This site poses a mixed chemical problem: several arginines offer positive charge beside a stretch of helical surface rich in nonpolar side chains, and a binder has to suit both. The target is a bacterial DUF433 domain-containing protein, and the binder is a nanobody. All structures and binding effects described here are calculated, and none is measured.

Target sequence: MLTATNIGTLITCSPDVGNGRPMIAGTRTSVSRVVVLYKQGANAEEITRRISHLNLAQVYAALAYYHANRDQIENELAQAEAEYWTLAELHSFATD

Starting nanobody: EVQLVESGGGLVQAGGSLRLSCVASGIILSPYYLAWYRQPPGNERDWVATIEFGVPDYADSVKGRFTVSRDNAKNTLYLQMNSLEPEDTATYYCWDDLHEIWGQGTLVTVSS

This is the structural model for those sequences.
């Protein structure tokens, strides 16, 4: 008998991996890393080429998790983006 | 010019310490995902450490001995390497995932 993959098991939140952040099960890759590439315009196939240990099922699971939990993921991204713009302001005069 | 420049490599005896630096110019280091890799002589480039959204992660072979960190004011990523072993001999590279750019590498040689 064929056993179907339980899609719900593809994403885990464990304090042992990623400090409790949503992670792709069995990997050291976070949902947020996949989401960053997705928001830059990469499709799922491009993401699997860039993060080559992931298959399409894992990438789509991460994106589904993101869309189901947008506030959680967007808050993490927004904090990092705010830090980036603060640093850009500090260094903008050094890069001219 | 956009570049990452590693420094701090050199020859060190087993048990010693080194601190590697990766200084970015022309860009701001990714706030999302930064990593250190290393390429031992005659081998493939292996993952060493990551700092992702401020959370560090390490390969099992270096956990407890290496520490990744960043200094926002200096636009620099660091790798503190303690209790060095001959197996740590490699060229060390920094990687900025957002900008898809590697540094040129800095050679670390650990003698017994």
């Amino acid at each position: 008998m064929l056993t179907a993959t339980n899609i719900g098991t593809l994403i885990t939140c464990s304090p042992d991996v990623g400090n409790g952040r949503p992670m792709i099960a069995g990997t050291r890759t976070s949902v947020s890393r996949v989401v960053v590439l997705y928001k830059q315009g990469a499709n799922a196939e491009e993401i699997t080429r860039r993060i080559s240990h992931l298959n399409l099922a894992q990438v789509y699971a991460a994106l589904a998790y993101y869309h189901a939990n947008r506030d959680q993921i967007e808050n993490e991204l927004a904090q990092a983006e705010a830090e980036y713009w603060t640093l850009a302001e500090l260094h903008s005069f050094a890069t001219d | 010019e956009v570049q990452l420049v590693e420094s701090g490599g050199g020859l060190v005896q087993a048990g010693g310490s080194l601190r590697l630096s990766c200084v970015a110019s022309g860009i701001i280091l990714s706030p999302y995902y930064l990593a250190w890799y290393r390429q031992p002589p005659g081998n493939e480039r292996d993952w060493v450490a990551t700092i992702e959204f401020g959370v560090p992660d390490y390969a099992d072979s270096v956990k407890g001995r290496f520490t990744v960190s960043r200094d926002n004011a200096k636009n620099t990523l660091y790798l503190q390497m303690n209790s060095l072993e001959p197996e740590d001999t490699a060229t060390y590279y920094c990687w900025d995932d957002l900008h898809e750019i590697w540094g040129q590498g800095t050679l670390v040689t650990v003698s017994s």

Residues are numbered sequentially along each chain, without an antibody numbering scheme. Each variant is made from the best design so far, called the reference, and compared with it.

## Variant 1: L98->F

The binder's L98, in CDR3, only grazes the target's Q40. With phenylalanine here, the nanobody is predicted to bind more tightly. The ring lies against target V36 and Q40, and the backbone hydrogen bonds to Q40. The larger side chain probably covers helix surface that leucine leaves open. This variant becomes the reference.

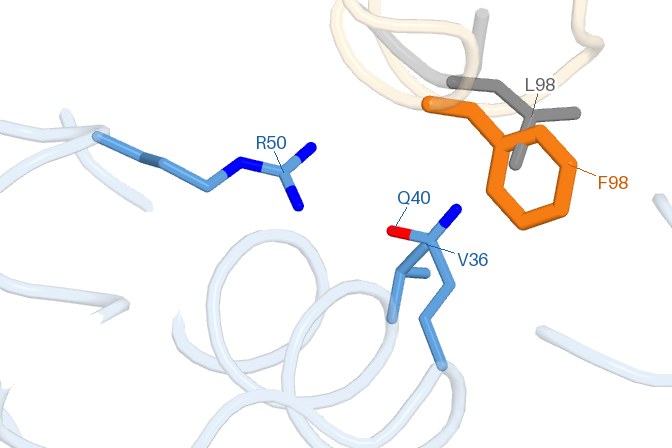
L98->F beside target V36, Q40 and R50, with the old side chain gray, the new one orange and target residues blue. These views use one predicted model apiece and draw its polar contacts as dashes; a bond that most other predictions lack is treated as absent in the text.

## Variant 2: G26->H

G26 in the binder's CDR1 brushes target F93. Histidine leaves predicted binding about the same. It finds no lasting partner, although binder A73 gains a backbone hydrogen bond to target H91. The reference stays.

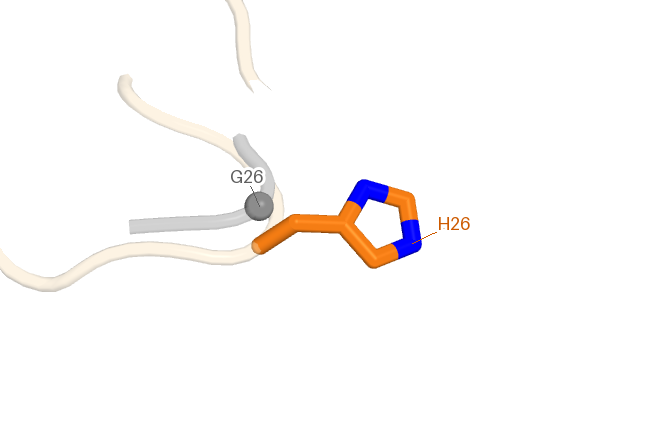
G26->H, with no target residue near enough to draw.

## Variant 3: D97->E

In CDR3, D97 forms a salt bridge with target R33 and a backbone hydrogen bond with target R50. Lengthening it to glutamate is computed to be favorable. E97 loses that hydrogen bond but keeps the bridge and rests against target R33 and L37. The extra methylene likely adds nonpolar contact while preserving the charge pair. E97 is carried forward.

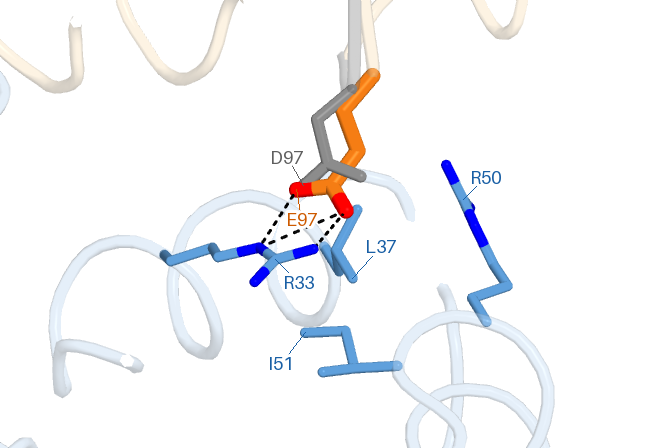
D97->E with target R33, L37, R50 and I51.

## Variant 4: Y33->G

The binder's Y33, in CDR1, leans on the target's R33. The glycine variant is predicted to bind far more weakly and is dropped. It cannot be placed reliably on the target, which suggests that the tyrosine helps seat the whole interface.

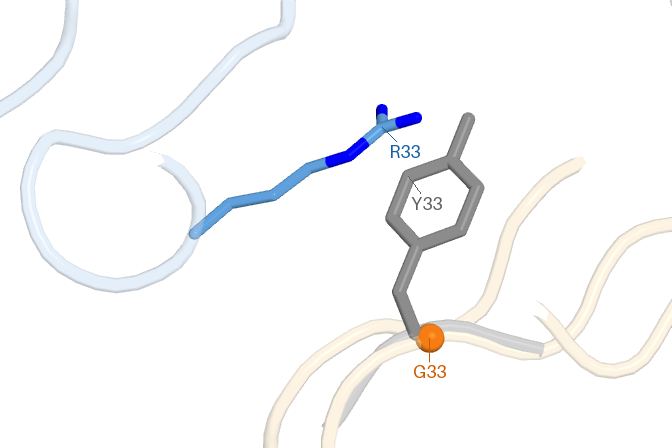
Y33->G next to target R33.

## Variant 5: F98->L and H99->L

In CDR3, F98 contacts target V36 and Q40, while H99 touches target Y84. Two leucines are computed to be strongly unfavorable, so the reference stands. L98 holds Q40 but loses V36, and L99 makes no stable contact. Either loss could be responsible.

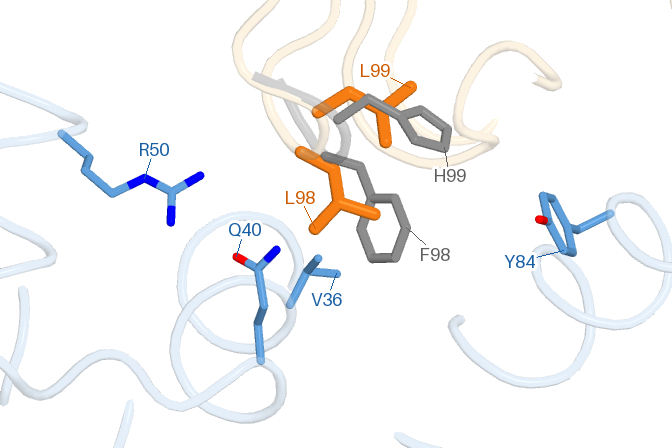
F98->L and H99->L with target V36, Q40, R50 and Y84.

## Variant 6: D57->Q

D57 in CDR2 forms a salt bridge with target R28. Predicted binding hardly changes with neutral glutamine. Q57 still lies against that arginine and hydrogen bonds to its backbone, perhaps making up for the lost charge pair. D57 is retained.

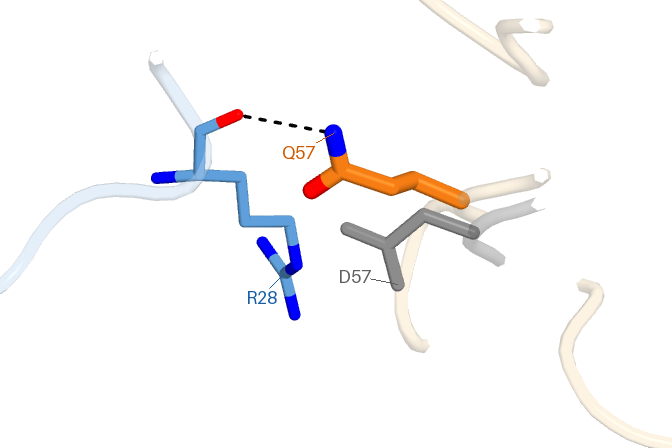
D57->Q beside target R28.

## Variant 7: Y32->K and F98->S

The binder's Y32, in CDR1, touches target V36, A80 and E81, and its F98 meets target V36 and Q40. Together the mutations are computed to be roughly neutral and are not kept. K32 retains V36 and A80 and forms a salt bridge with E81, while S98 only skims its neighbors. The bridge may offset the missing ring, but the two effects cannot be separated.

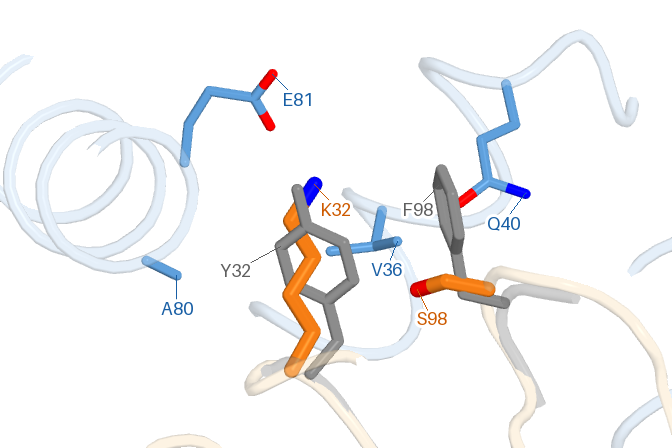
Y32->K and F98->S with target V36, Q40, A80 and E81.

## Variant 8: E97->A

The binder's E97 pairs with target R33 and touches L37. With alanine, the design is predicted to bind more weakly. A97 scarcely reaches R33, and neighboring F98 loses its hydrogen bond to target Q40. Both charge and length probably matter, and E97 stays.

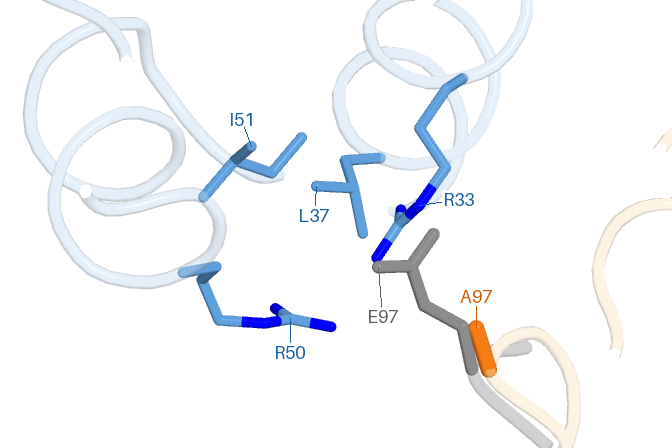
E97->A with target R33, L37, R50 and I51.

## Variant 9: Y32->V

The binder's Y32 spans target V36, A80 and E81. Valine makes little difference to predicted binding. It reaches only V36, so the ring's other contacts appear to add little. The reference is unchanged.

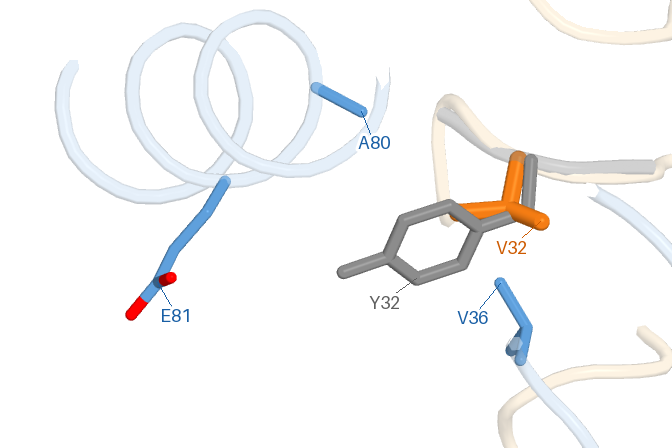
Y32->V with target V36, A80 and E81.

## Variant 10: I28->T

I28 in the binder's CDR1 lies among target Y84, L87, A88, H91 and F93. The threonine variant is predicted to bind more tightly and becomes the reference. T28 still touches Y84, A88 and H91, and now hydrogen bonds to H91. Threonine is branched like isoleucine but carries a hydroxyl, which plausibly suits a nonpolar patch bordered by histidine.

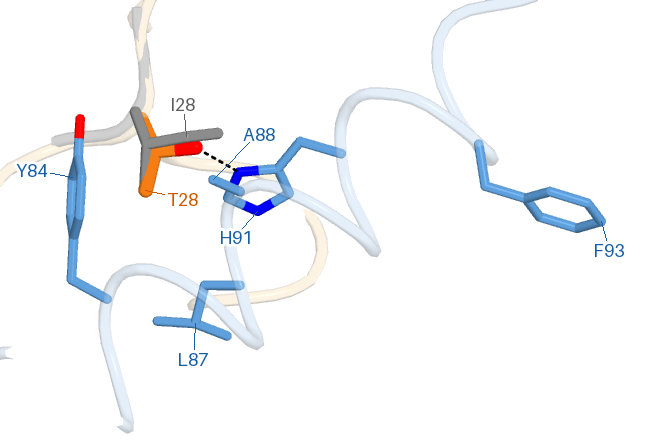
I28->T with target Y84, L87, A88, H91 and F93.

## Variant 11: F53->V and E97->N

F53 in CDR2 sits against target R21, S32, E76, L77 and A80, while E97 pairs with target R33. This combination is computed to be highly unfavorable and is discarded. No dependable bound arrangement emerges. A large ring and a negative charge vanish together, so neither can take the blame alone.

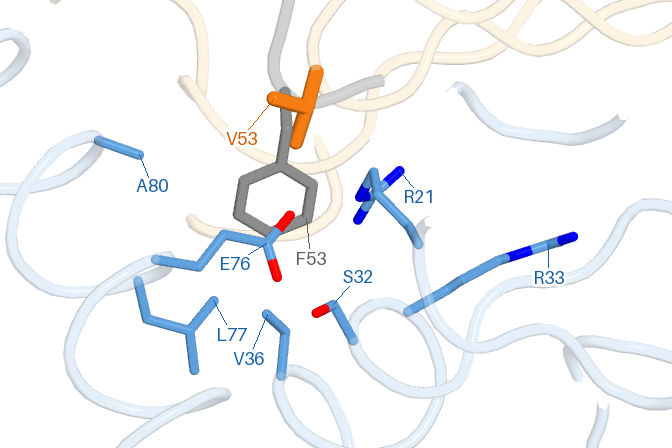
F53->V with target R21, S32, R33, V36, E76, L77 and A80.

## Variant 12: P31->A

P31 in CDR1 rests on target A80 and Y84. Alanine is computed to be unfavorable, and proline remains. A31 keeps only A80. The proline ring probably supplies both contact with Y84 and stiffness in the loop.

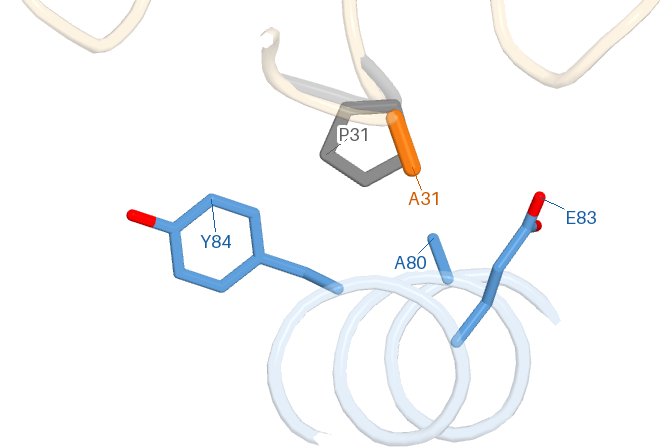
P31->A with target A80, E83 and Y84.

## Variant 13: S30->G and H99->N

The binder's S30, in CDR1, lightly touches target Y84, and its H99 contacts and hydrogen bonds to the same tyrosine. The double mutant is predicted to bind more tightly, and both mutations are adopted. G30 remains peripheral, and N99 preserves the hydrogen bond. Binder Y32 now reaches Y84, and binder P31 and N75 gain interactions with target E83 and H91, respectively. Smaller side chains may let the loops settle, though neither mutation is tested alone.

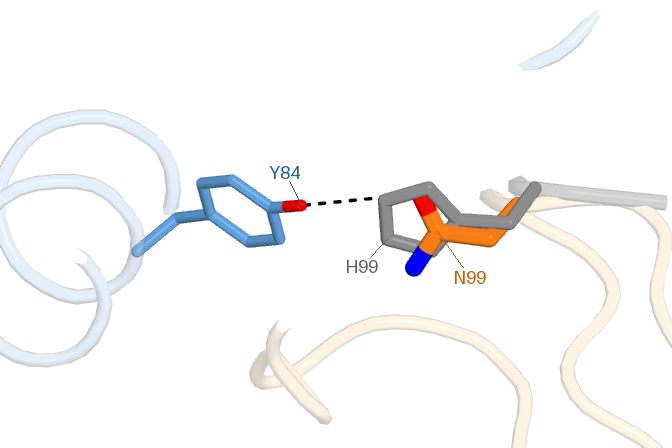
H99->N beside target Y84.

## Variant 14: L34->V

L34 in CDR1 has no persistent contact with the target. The valine variant is predicted to bind much more weakly and is set aside. V34 makes no stable contact either, but binder Y32 shifts from target Y84 toward L77 and E81, and binder P31 loses target E83. Leucine may support the loop from within, an effect that direct contacts cannot show.

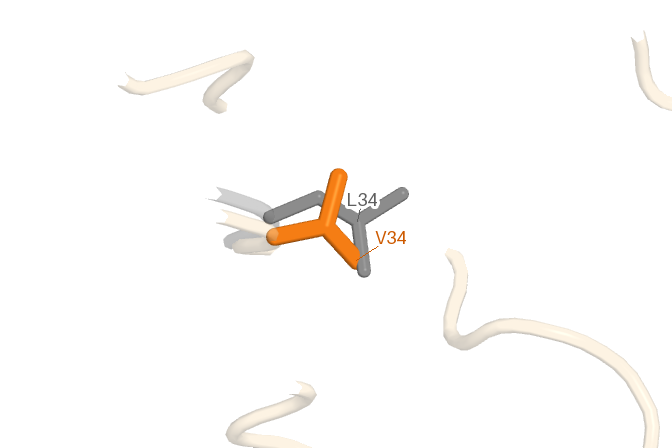
L34->V, with no target residue close enough to show.

## Variant 15: L34->V and P56->T

Neither L34 nor the CDR2 residue P56 steadily touches the target. Changing both is computed to be unfavorable, so the reference holds. The new residues also stay clear, and binder Y32 shifts as before. The penalty is milder than for V34 alone, for reasons the contacts do not reveal.

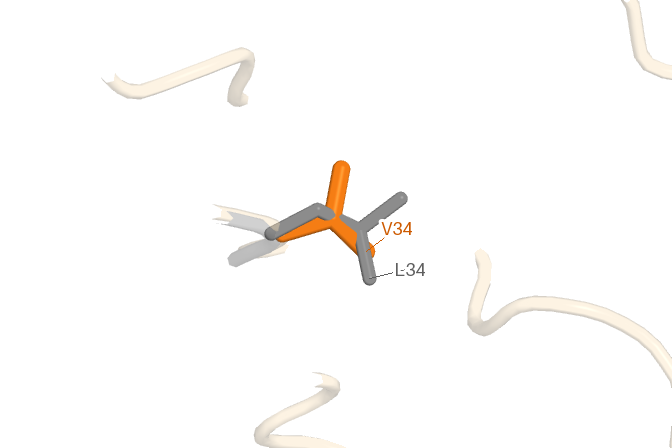
L34->V in the double mutant, with no target residue within drawing range.

## Variant 16: Y33->W

The binder's Y33 lies against target R33. With tryptophan, the nanobody is predicted to bind more weakly. W33 keeps that contact, but hydrogen bonds from binder Y58 to target R28 and from binder N75 to target H91 disappear. The bulkier ring may nudge the binder out of alignment. Tyrosine stays.

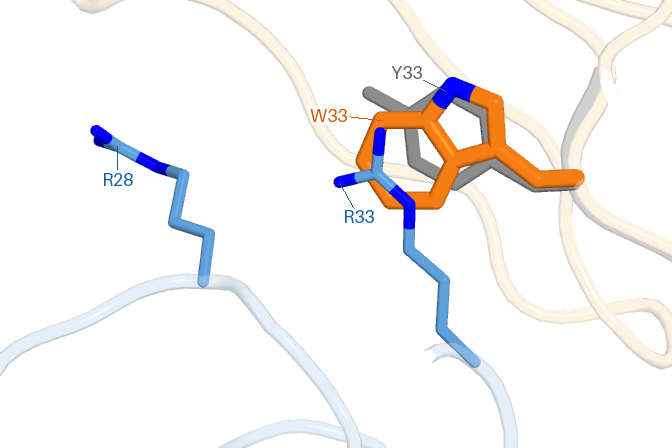
Y33->W with target R28 and R33.

## Variant 17: Y32->G

The binder's Y32 now touches target V36, A80 and Y84. Removing its side chain leaves computed binding essentially unchanged. G32 has no stable partner, but binder F53 picks up V36, which may compensate. The reference is kept.

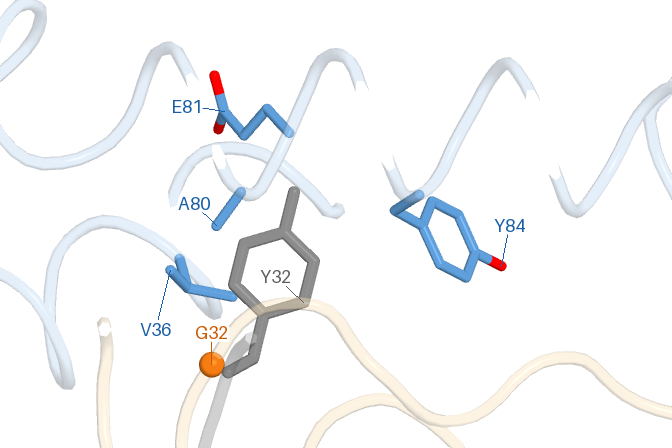
Y32->G with target V36, A80, E81 and Y84.

## Variant 18: F98->L

The binder's F98 now reaches target V36, Q40 and Y84. Restoring leucine is computed to be strongly unfavorable and is rejected. L98 keeps Q40 but loses the other two, supporting the inference that the ring covers this patch better than leucine.

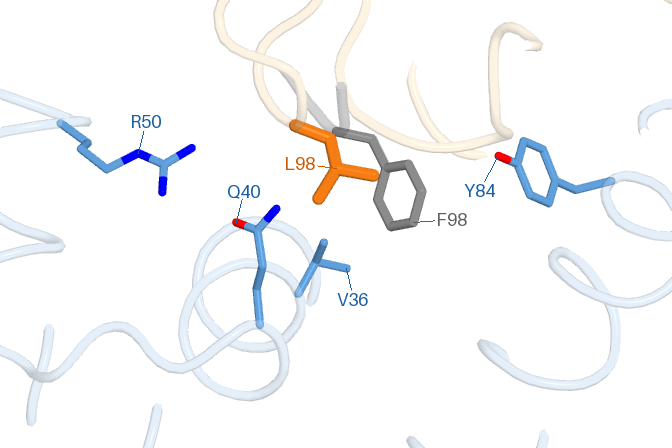
F98->L with target V36, Q40, R50 and Y84.

## What the target wants

The best design is variant 13, which carries I28->T, S30->G, D97->E, L98->F and H99->N. It is predicted to bind far more tightly than the starting nanobody, with a confidently modelled interface.

Final nanobody: EVQLVESGGGLVQAGGSLRLSCVASGITLGPYYLAWYRQPPGNERDWVATIEFGVPDYADSVKGRFTVSRDNAKNTLYLQMNSLEPEDTATYYCWDEFNEIWGQGTLVTVSS

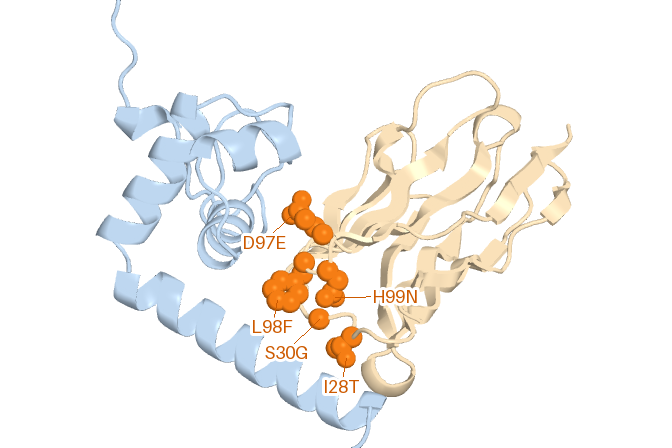
The final complex, with the target pale blue, the binder pale orange and side chains that differ from the start as orange spheres.

At the target's R33, the predictions favor a long acidic side chain at binder position 97 and tyrosine at 33. Binder E52, D57, D60 and E100 pair with the other arginines, although glutamine serves about as well at 57.

On the helices, they favor phenylalanine over leucine at binder position 98 to cover target V36, Q40 and Y84, although serine is tolerated alongside binder K32. Binder P31 suits target A80 and Y84, and a small hydroxyl side chain at 28 suits target H91. Binder G30 and N99 are supported only as a pair. Binder F53 makes broad contact but is never changed alone, while position 32 is permissive despite its contacts.

The binder mutations to avoid, by these predictions, are glycine or tryptophan at 33, alanine at 31 or 97, leucine at 98, V53 together with N97, and valine at 34, which matters even without steady contact with the target.